# Helical minibinders for a clostridial PRC-barrel protein

The surface covered by the binder ran from the target's N-terminus across a group of strands to a short helix and its adjoining loop, mixing hydrophobic side chains with charged ones. The target was a PRC-barrel domain-containing protein from a Clostridia bacterium, possibly just one domain of it.

Target sequence: MRKGREIKNLPVIDVISGQQLGYVTGFKIAEHEVLEGLYMVSPDQKVHYLSREAISRIGKDAVLVKAGSEQVILDAPSAWSAEGGLNGSAVMTSTGEVLGVLSDILFEETKGHILGYEVSDGYFKDLIWGRKVIPVANVLTWGKDTVIVDERV

Starting minibinder, 71 residues: DDDKEELKRYMFAQEIIREMHALLQEYLKSKGKEKEKIARKIYILQEKLSEVSEDSKDVIAIYKLIIEENQ

Backbone model:
Amino acid sequence: MRKGREIKNLPVIDVISGQQLGYVTGFKIAEHEVLEGLYMVSPDQKVHYLSREAISRIGKDAVLVKAGSEQVILDAPSAWSAEGGLNGSAVMTSTGEVLGVLSDILFEETKGHILGYEVSDGYFKDLIWGRKVIPVANVLTWGKDTVIVDERV
Amino acid sequence: DDDKEELKRYMFAQEIIREMHALLQEYLKSKGKEKEKIARKIYILQEKLSEVSEDSKDVIAIYKLIIEENQ
């Protein structure tokens, strides 16, 4: 299980050529539940999209892709997001207690299933309380600007 | 599976931090032998926290500094 920030800035290496293609600069989430792909910045500062099909492995120290002689790396859409659409949504309990804002994902590397979300309550509060982890099963409602979660966290 | 177990460790770490925070508030308001007793309870929880969470080093360090400044 990895956090989204642990894969940011990892080198992207083509396993066919052994060449570094760039660095991870973001991720794409589908329907709040799956890491669908990664964004990579190449040395020319262009942003590319790596779908799950292109990704061979999300390793500890590198992301491995099978690029070969064929182009399996796509141009990123102009509206790409470095944070996978986590836009800093407020997190509240069903009783109205504010827990903080969405700050990261926790996902399993093999299929990209999101297991939980990290919540930040600001720098100083995070130092005292740590960052809270909300299991995906404890999310009750995905609102536009607010996520409602189970009180038992 | 291993991922579910790792997620449970994160949740357990949060419970430890909540308990440490409650004890820290009591520590800051206490005096004498009671203060020393509470500090030992916090120390035990810090050991447990370090065993279950690699991400809690900053939290452990901050609590240690607060205790040292208020001895």
């Amino acid at each position: 299980m990895r956090k989204g920030r642990e894969i940011k800035n990892l080198p992207v290496i083509d396993v066919i050529s052994g060449q570094q293609l760039g660095y991870v600069t973001g991720f794409k989430i589908a329907e709040h539940e799956v890491l669908e792909g990664l964004y990579m910045v190449s040395p020319d500062q262009k942003v590319h999209y790596l779908s799950r099909e292109a990704i061979s492995r999300i390793g500890k120290d590198a992301v491995l892709v099978k690029a070969g002689s064929e182009q399996v790396i796509l141009d990123a859409p102009s509206a790409w997001s470095a944070e996978g659409g986590l836009n800093g949504s407020a997190v509240m309990t069903s009783t109205g207690e504010v827990l903080g804002v969405l700050s990261d994902i926790l996902f399993e590397e093999t299929k990209g299933h999101i297991l939980g979300y990290e919540v930040s309550d600001g720098y100083f509060k995070d130092l005292i309380w740590g960052r809270k982890v909300i299991p995906v099963a404890n999310v009750l409602t995905w609102g536009k600007d607010t996520v409602i979660v189970d009180e038992r966290v | 599976d291993d991922d579910k177990e790792e997620l449970k460790r994160y949740m357990f770490a949060q419970e430890i931090i909540r308990e440490m925070h409650a004890l820290l508030q009591e520590y800051l308001k206490s005096k004498g032998k009671e203060k020393e007793k509470i500090a030992r309870k916090i120390y035990i929880l810090q050991e447990k926290l370090s065993e279950v969470s690699e991400d809690s080093k900053d939290v452990i360090a901050i609590y240690k500094l607060i205790i040292e400044e208020n001895q």

All structures were predicted, and each effect on binding was inferred from scoring the modelled interface, not from experiment. The binder met the target mainly through its first and third helices. Each candidate was made from, and compared with, the best design so far, called the template. All substitutions were in the binder.

Candidate 1. E6A+Q14E, both in helix 1, gave a poorer predicted binder. In the template, E6 lay against target M1 and Q14 hydrogen-bonded to the backbone of target R131. Alanine offers less surface, and glutamate lacks glutamine's amide donor. Either could have mattered, but the candidate could not be placed reliably on the target.

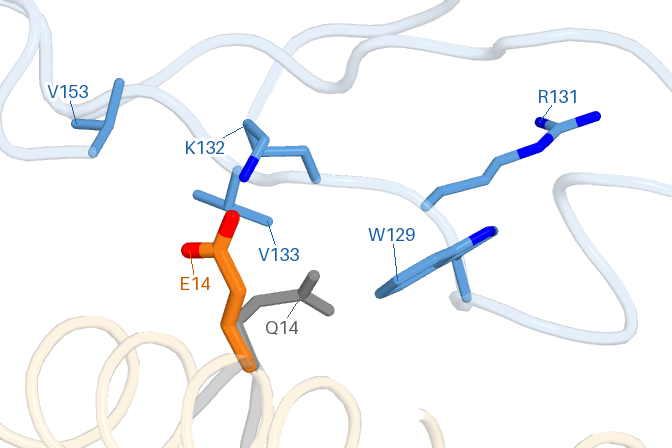
Q14E overlaid on the template's pose near target R131, K132 and V133, with the old side chain gray, the new one orange and target residues blue. Here and below, any dashes link polar atoms that lie close in one sampled model; some don't hold up in repeat predictions, and the text doesn't count them.

Candidate 2. Y10F, in helix 1, also lowered predicted binding. The tyrosine had nestled among target M1, K3, L106 and V133, whereas the phenylalanine version had no dependable pose. Only a hydroxyl was removed, so that group apparently mattered, although the starting contacts did not show why.

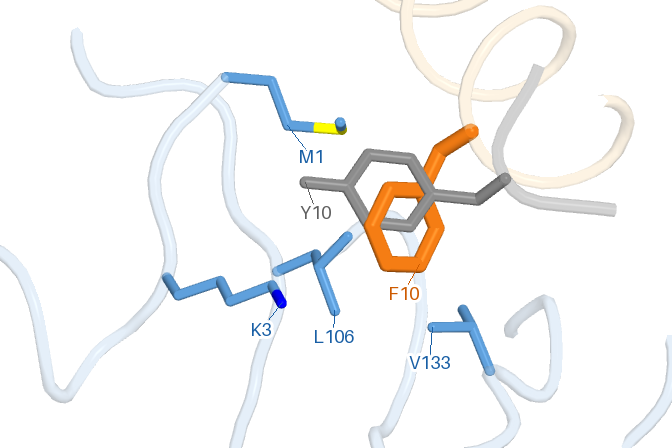
Y10F beside target M1, K3, L106 and V133.

Candidate 3. I17R, further along helix 1, produced a better predicted binder and became the template. Isoleucine had rested on target W129; arginine lay against target G130 and hydrogen-bonded to the backbone of L127. Binder R18, L24 and Y63 gained contacts with target W129, while Y63 lost its hold on target I128 and D3 its hydrogen bond to target M1. Arginine's long reach to the backbone may have helped, as may the reseating around the tryptophan.

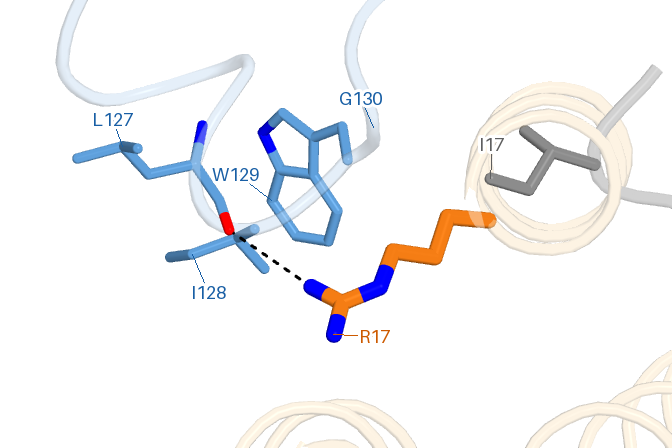
I17R with target L127, I128, W129 and G130.

Candidate 4. With R18Y+I62M, predicted binding was much poorer. R18 in helix 1 had touched target G130 and K132 and shared a main-chain hydrogen bond with W129, while I62 in helix 3 sat on target I128. Tyrosine removed a positive charge near target K132, but it also introduced a rigid ring, and methionine replaced a compact branched side chain. With no credible complex, the two effects could not be separated.

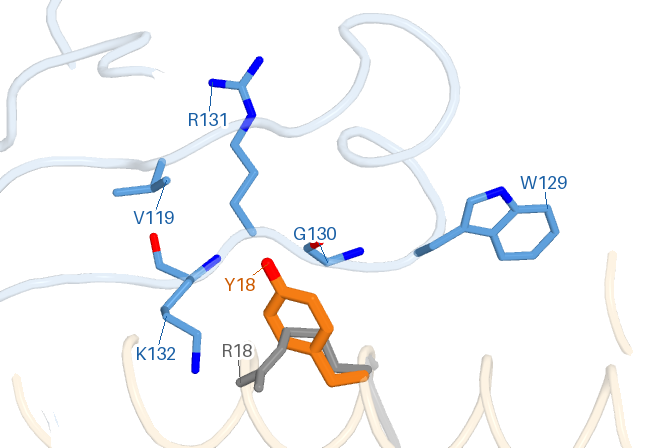
R18Y superimposed on the template's pose beside target W129, G130 and K132.

Candidate 5. D3F+E6I, near the start of helix 1, made a far poorer predicted binder. D3 had touched target L115, close to the like charge of target E108, and E6 had both contacted M1 of the target and hydrogen-bonded to its backbone. Hydrophobic replacements might seem suited to leucine and methionine neighbours, yet the docking became uncertain. Perhaps this end of the helix needed its polar groups.

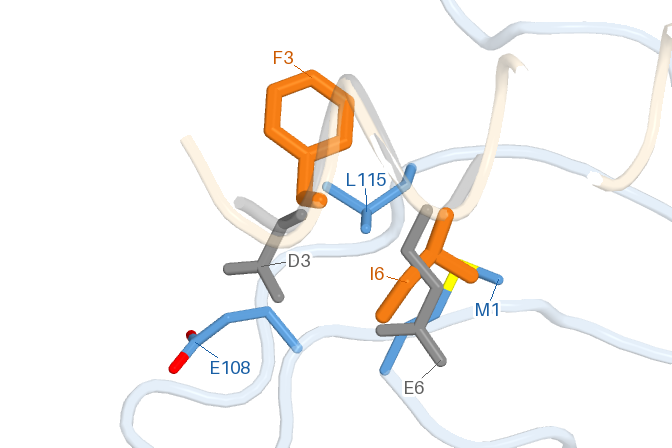
D3F+E6I near target M1, E108 and L115.

Candidate 6. Predicted binding fell sharply with D3E+L7Y+R17M+H21Y, all in helix 1. Binder D3 and L7 had shared target L115, with L7 also reaching M1; binder R17 had bonded to the target's L127 backbone, and H21 had leaned on its W129. The changes removed that hydrogen-bond donor, lengthened an acid near target E108 and added two bulky rings. No reliable arrangement emerged to single out a cause.

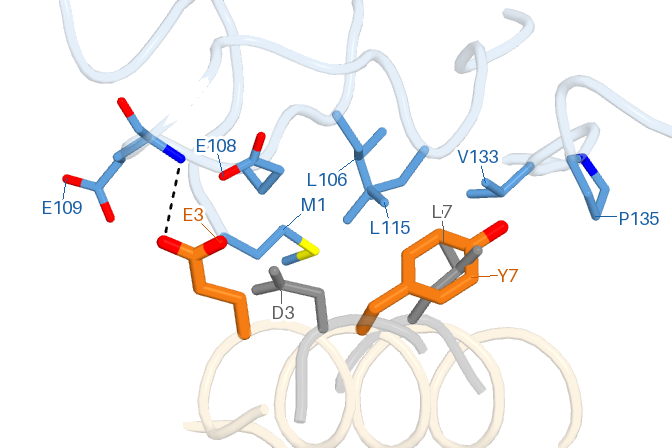
L7Y and D3E near target M1, E108, L115 and V133.

Candidate 7. E6M+R17L was likewise a much poorer predicted binder. Both helix 1 residues had hydrogen-bonded to the target's backbone, E6 at M1 and R17 at L127. Methionine and leucine side chains cannot replace such bonds, which may be why the model could not settle on a pose, though neither substitution was tested alone.

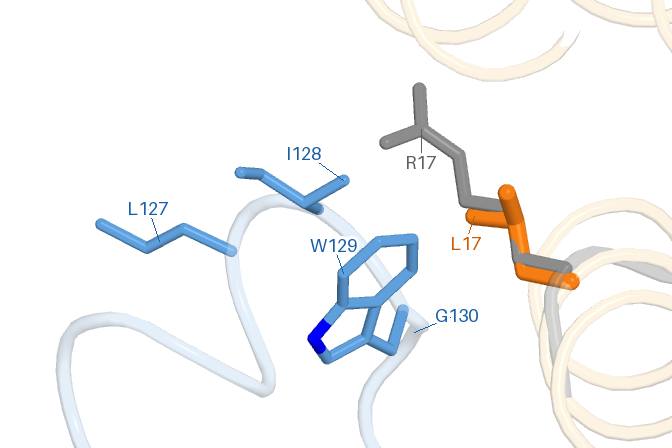
R17L laid onto the template's pose beside target L127, W129 and G130.

Candidate 8. D3L+Y10E+R17A+L24D, spread along helix 1, weakened predicted binding. In this template Y10 hydrogen-bonded to target R5 and E118 besides touching M1, K3, L106 and V133, which suggested a role for its hydroxyl. Glutamate removed the ring and would put an acid near target E118. The other changes shortened R17, altered D3's contact with target L115 and placed a charge where L24 had met target W129. The pose was too uncertain to rank these liabilities.

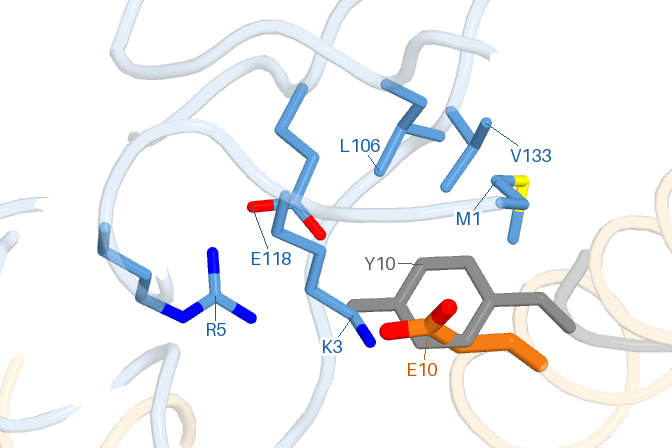
Y10E overlaid on the template's pose among target R5, L106, E118 and V133.

Candidate 9. L7V alone yielded a far poorer predicted binder. This helix 1 leucine had reached target M1 and L115, and with valine no convincing complex formed in the model. Valine is shorter and less favourable in helices, so it probably left this hydrophobic patch underfilled.

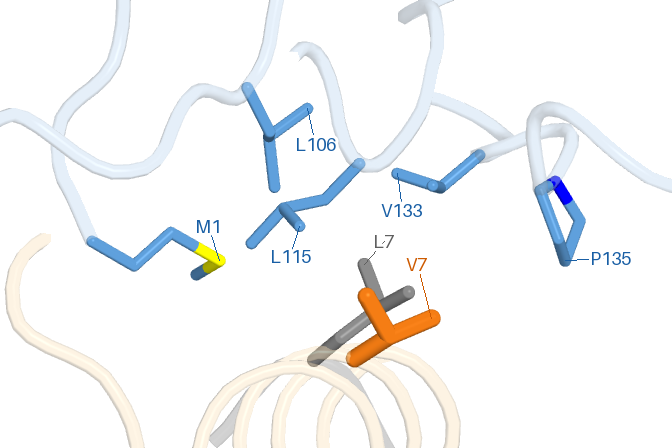
L7V facing target M1, L106, L115 and V133.

Candidate 10. E6D, the neighbouring position, also reduced predicted binding greatly. Glutamate had lain along target M1 and hydrogen-bonded to its backbone; the aspartate version could not be docked with confidence. The charge was unchanged, so the shorter reach may have been costly, at least in this template.

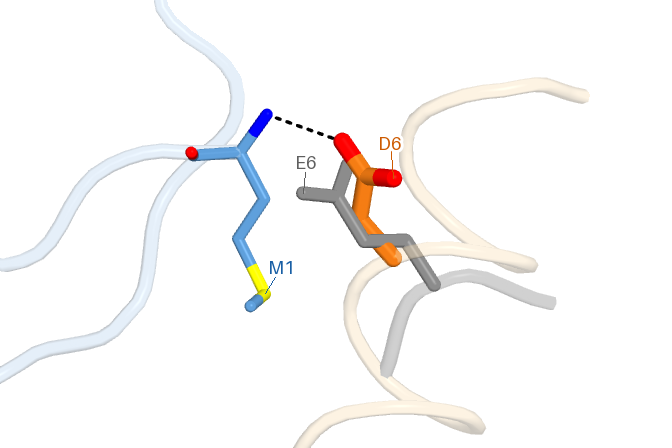
E6D next to target M1.

Candidate 11. L7F+A22K, both in helix 1, was a better predicted binder and was carried forward. Phenylalanine kept leucine's contacts with target M1 and L115 and added L106, G116, V133 and P135. Binder D3 left target L115 and hydrogen-bonded to the backbones of M1 and E109. Position 22 made no consistent contact before or after, so fuller occupation of the hydrophobic patch was the likelier explanation, though it was not isolated.

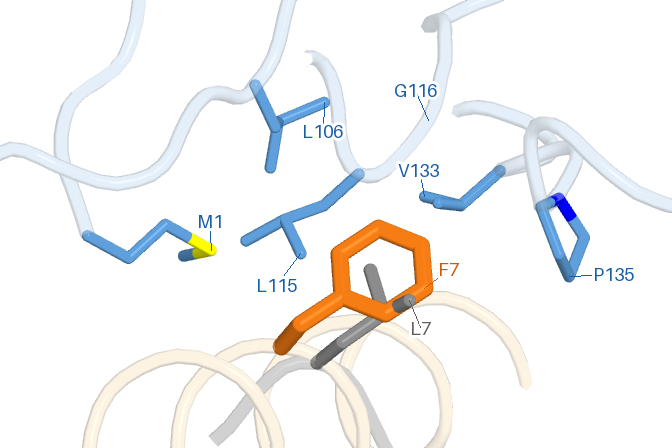
L7F among target M1, L106, L115, G116, V133 and P135.

Candidate 12. F12Y+D58E left predicted binding essentially unchanged, and the template was kept. Neither position 12 in helix 1 nor position 58 in helix 3 engaged the target steadily with either side chain, consistent with conservative changes having little effect there.

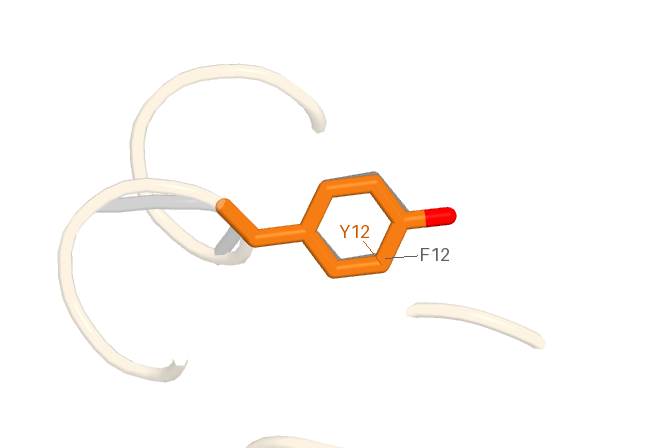
F12Y, with no target residue close enough to be drawn.

Candidate 13. F7L+E68K gave a poorer predicted binder. Leucine again reached only target M1 and L115, giving up L106, G116, V133 and P135, and binder D3 lost its hydrogen bond to target E109. Position 68, in helix 3, had no lasting contact in either form. Because K22 remained, the result strengthened the case for the ring at position 7.

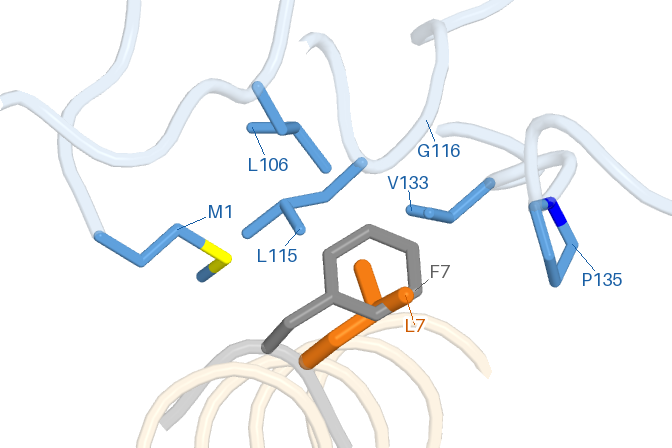
F7L with target M1, L106, L115, G116, V133 and P135.

Candidate 14. F7R+I62L was predicted to bind far more poorly. Arginine would bring a charge into the largely nonpolar patch that F7 had filled, a plausible reason for the lack of a trustworthy pose. Leucine also reshaped the helix 3 side chain that had met target I128, and may have contributed.

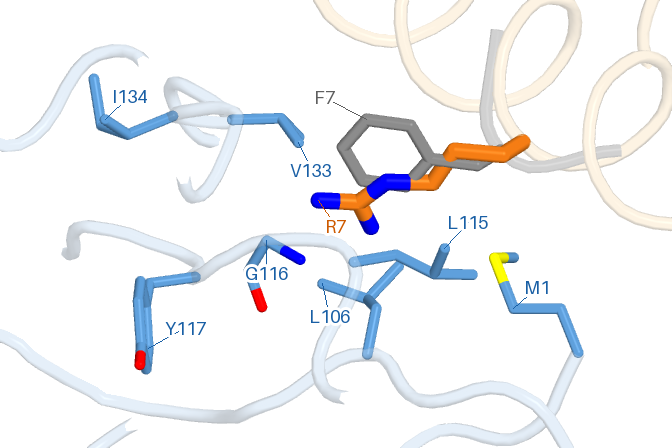
F7R superimposed on the template's pose near target L106, L115 and V133.

Candidate 15. E6D+H21G+D58E+V59T made a better predicted binder and became the template. In helix 1, D6 still touched target M1 but lost the backbone hydrogen bond, and G21 only grazed target I128 and W129, where histidine had rested on the tryptophan. In helix 3, E58 now hydrogen-bonded to target Y123 and touched L127, while T59 traded valine's contact with target I128 for a hydrogen bond to the L127 backbone. Binder R17 lost its own bond there, and Q25 reached target W129. Removing the histidine may have let helix 3 engage differently. No substitution could take sole credit, and context evidently mattered: E6D had been harmful alone, and D58E had appeared in a neutral pair.

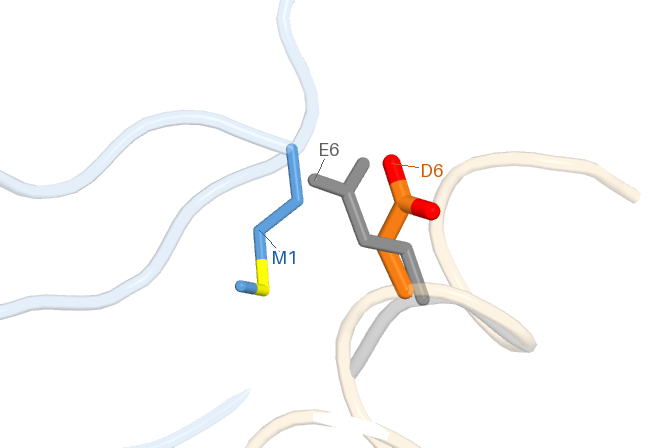
E6D beside target M1.

Candidate 16. Y10F+Q14E+R18L+I62V resulted in a much poorer predicted binder, without a reliable pose. In helix 1 it removed the hydroxyl that could bond to target R5 and E118, the amide that bonded to the target's R131 backbone, and the arginine near target K132. In helix 3 it shortened a side chain touching target L127. Y10F had already been unfavourable alone, but the other three could have added to the loss.

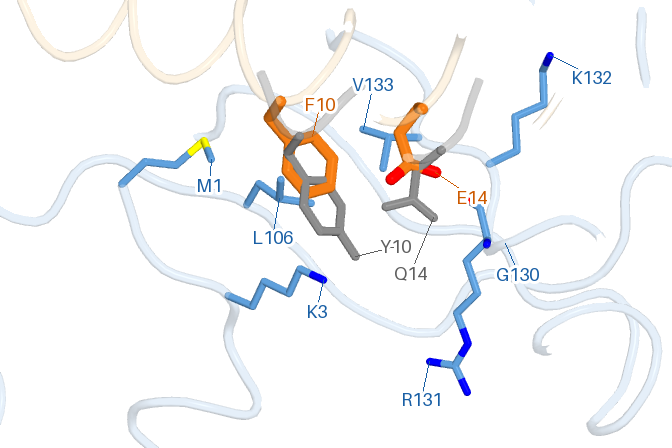
Y10F+Q14E near target K3, L106, R131 and V133.

Candidate 17. D1S+R17I improved predicted binding and was retained. Position 1, in the N-terminal loop, made no steady contact either way. In helix 1, R17 had by now been touching only target G130, and isoleucine covered W129 as well. Binder D55 regained a salt bridge with target K3 and T59 settled against target L127, while R18 lost its main-chain bond to target W129. Arginine had plausibly become dispensable once T59 supplied the bond to target L127, although D1S may also have contributed.

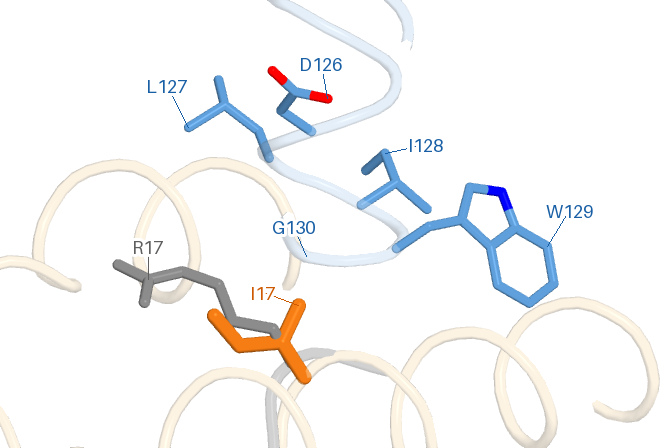
R17I with target L127, I128, W129 and G130.

Candidate 17 was the best design overall, a far better predicted binder than the start, with a confidently modelled interface. It carried D1S+E6D+L7F+H21G+A22K+D58E+V59T, position 17 having returned to isoleucine.

Final sequence: SDDKEDFKRYMFAQEIIREMGKLLQEYLKSKGKEKEKIARKIYILQEKLSEVSEDSKETIAIYKLIIEENQ

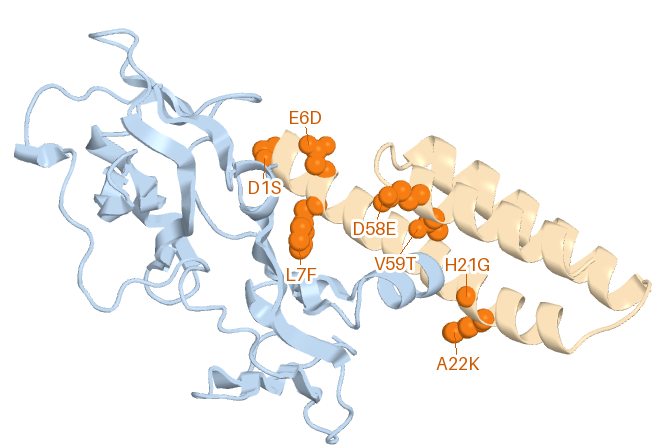
The final complex, with the target pale blue, the binder pale orange and side chains that differ from the start as orange spheres.

For this target, the predictions favoured a hydrophobic anchor on helix 1, flanked by well-placed polar groups. Binder position 7 did best as phenylalanine, covering target L106, L115, V133 and P135 with M11 alongside. Position 10 favoured tyrosine, with its ring against the target and bonds to target R5 and E118. The better designs kept Q14 for the target's R131 backbone, and acids at positions 3 and 6 beside target M1.

Around target L127 to G130, the models favoured nonpolar cover combined with backbone hydrogen bonds. Binder I17 and I62 supplied cover, T59 and Y63 bonded to the backbone, and E58 reached target Y123. The preferred residue at position 17 appeared to depend on whether another side chain already bonded to target L127.

The predictions argued against shrinking position 7 or removing the hydroxyl of Y10. A charge or tyrosine at 7, hydrophobic residues at 3 or 6, and replacements of Q14, R18 or I62 also appeared only in poorer predicted binders, but always alongside other substitutions, so those cautions were less certain.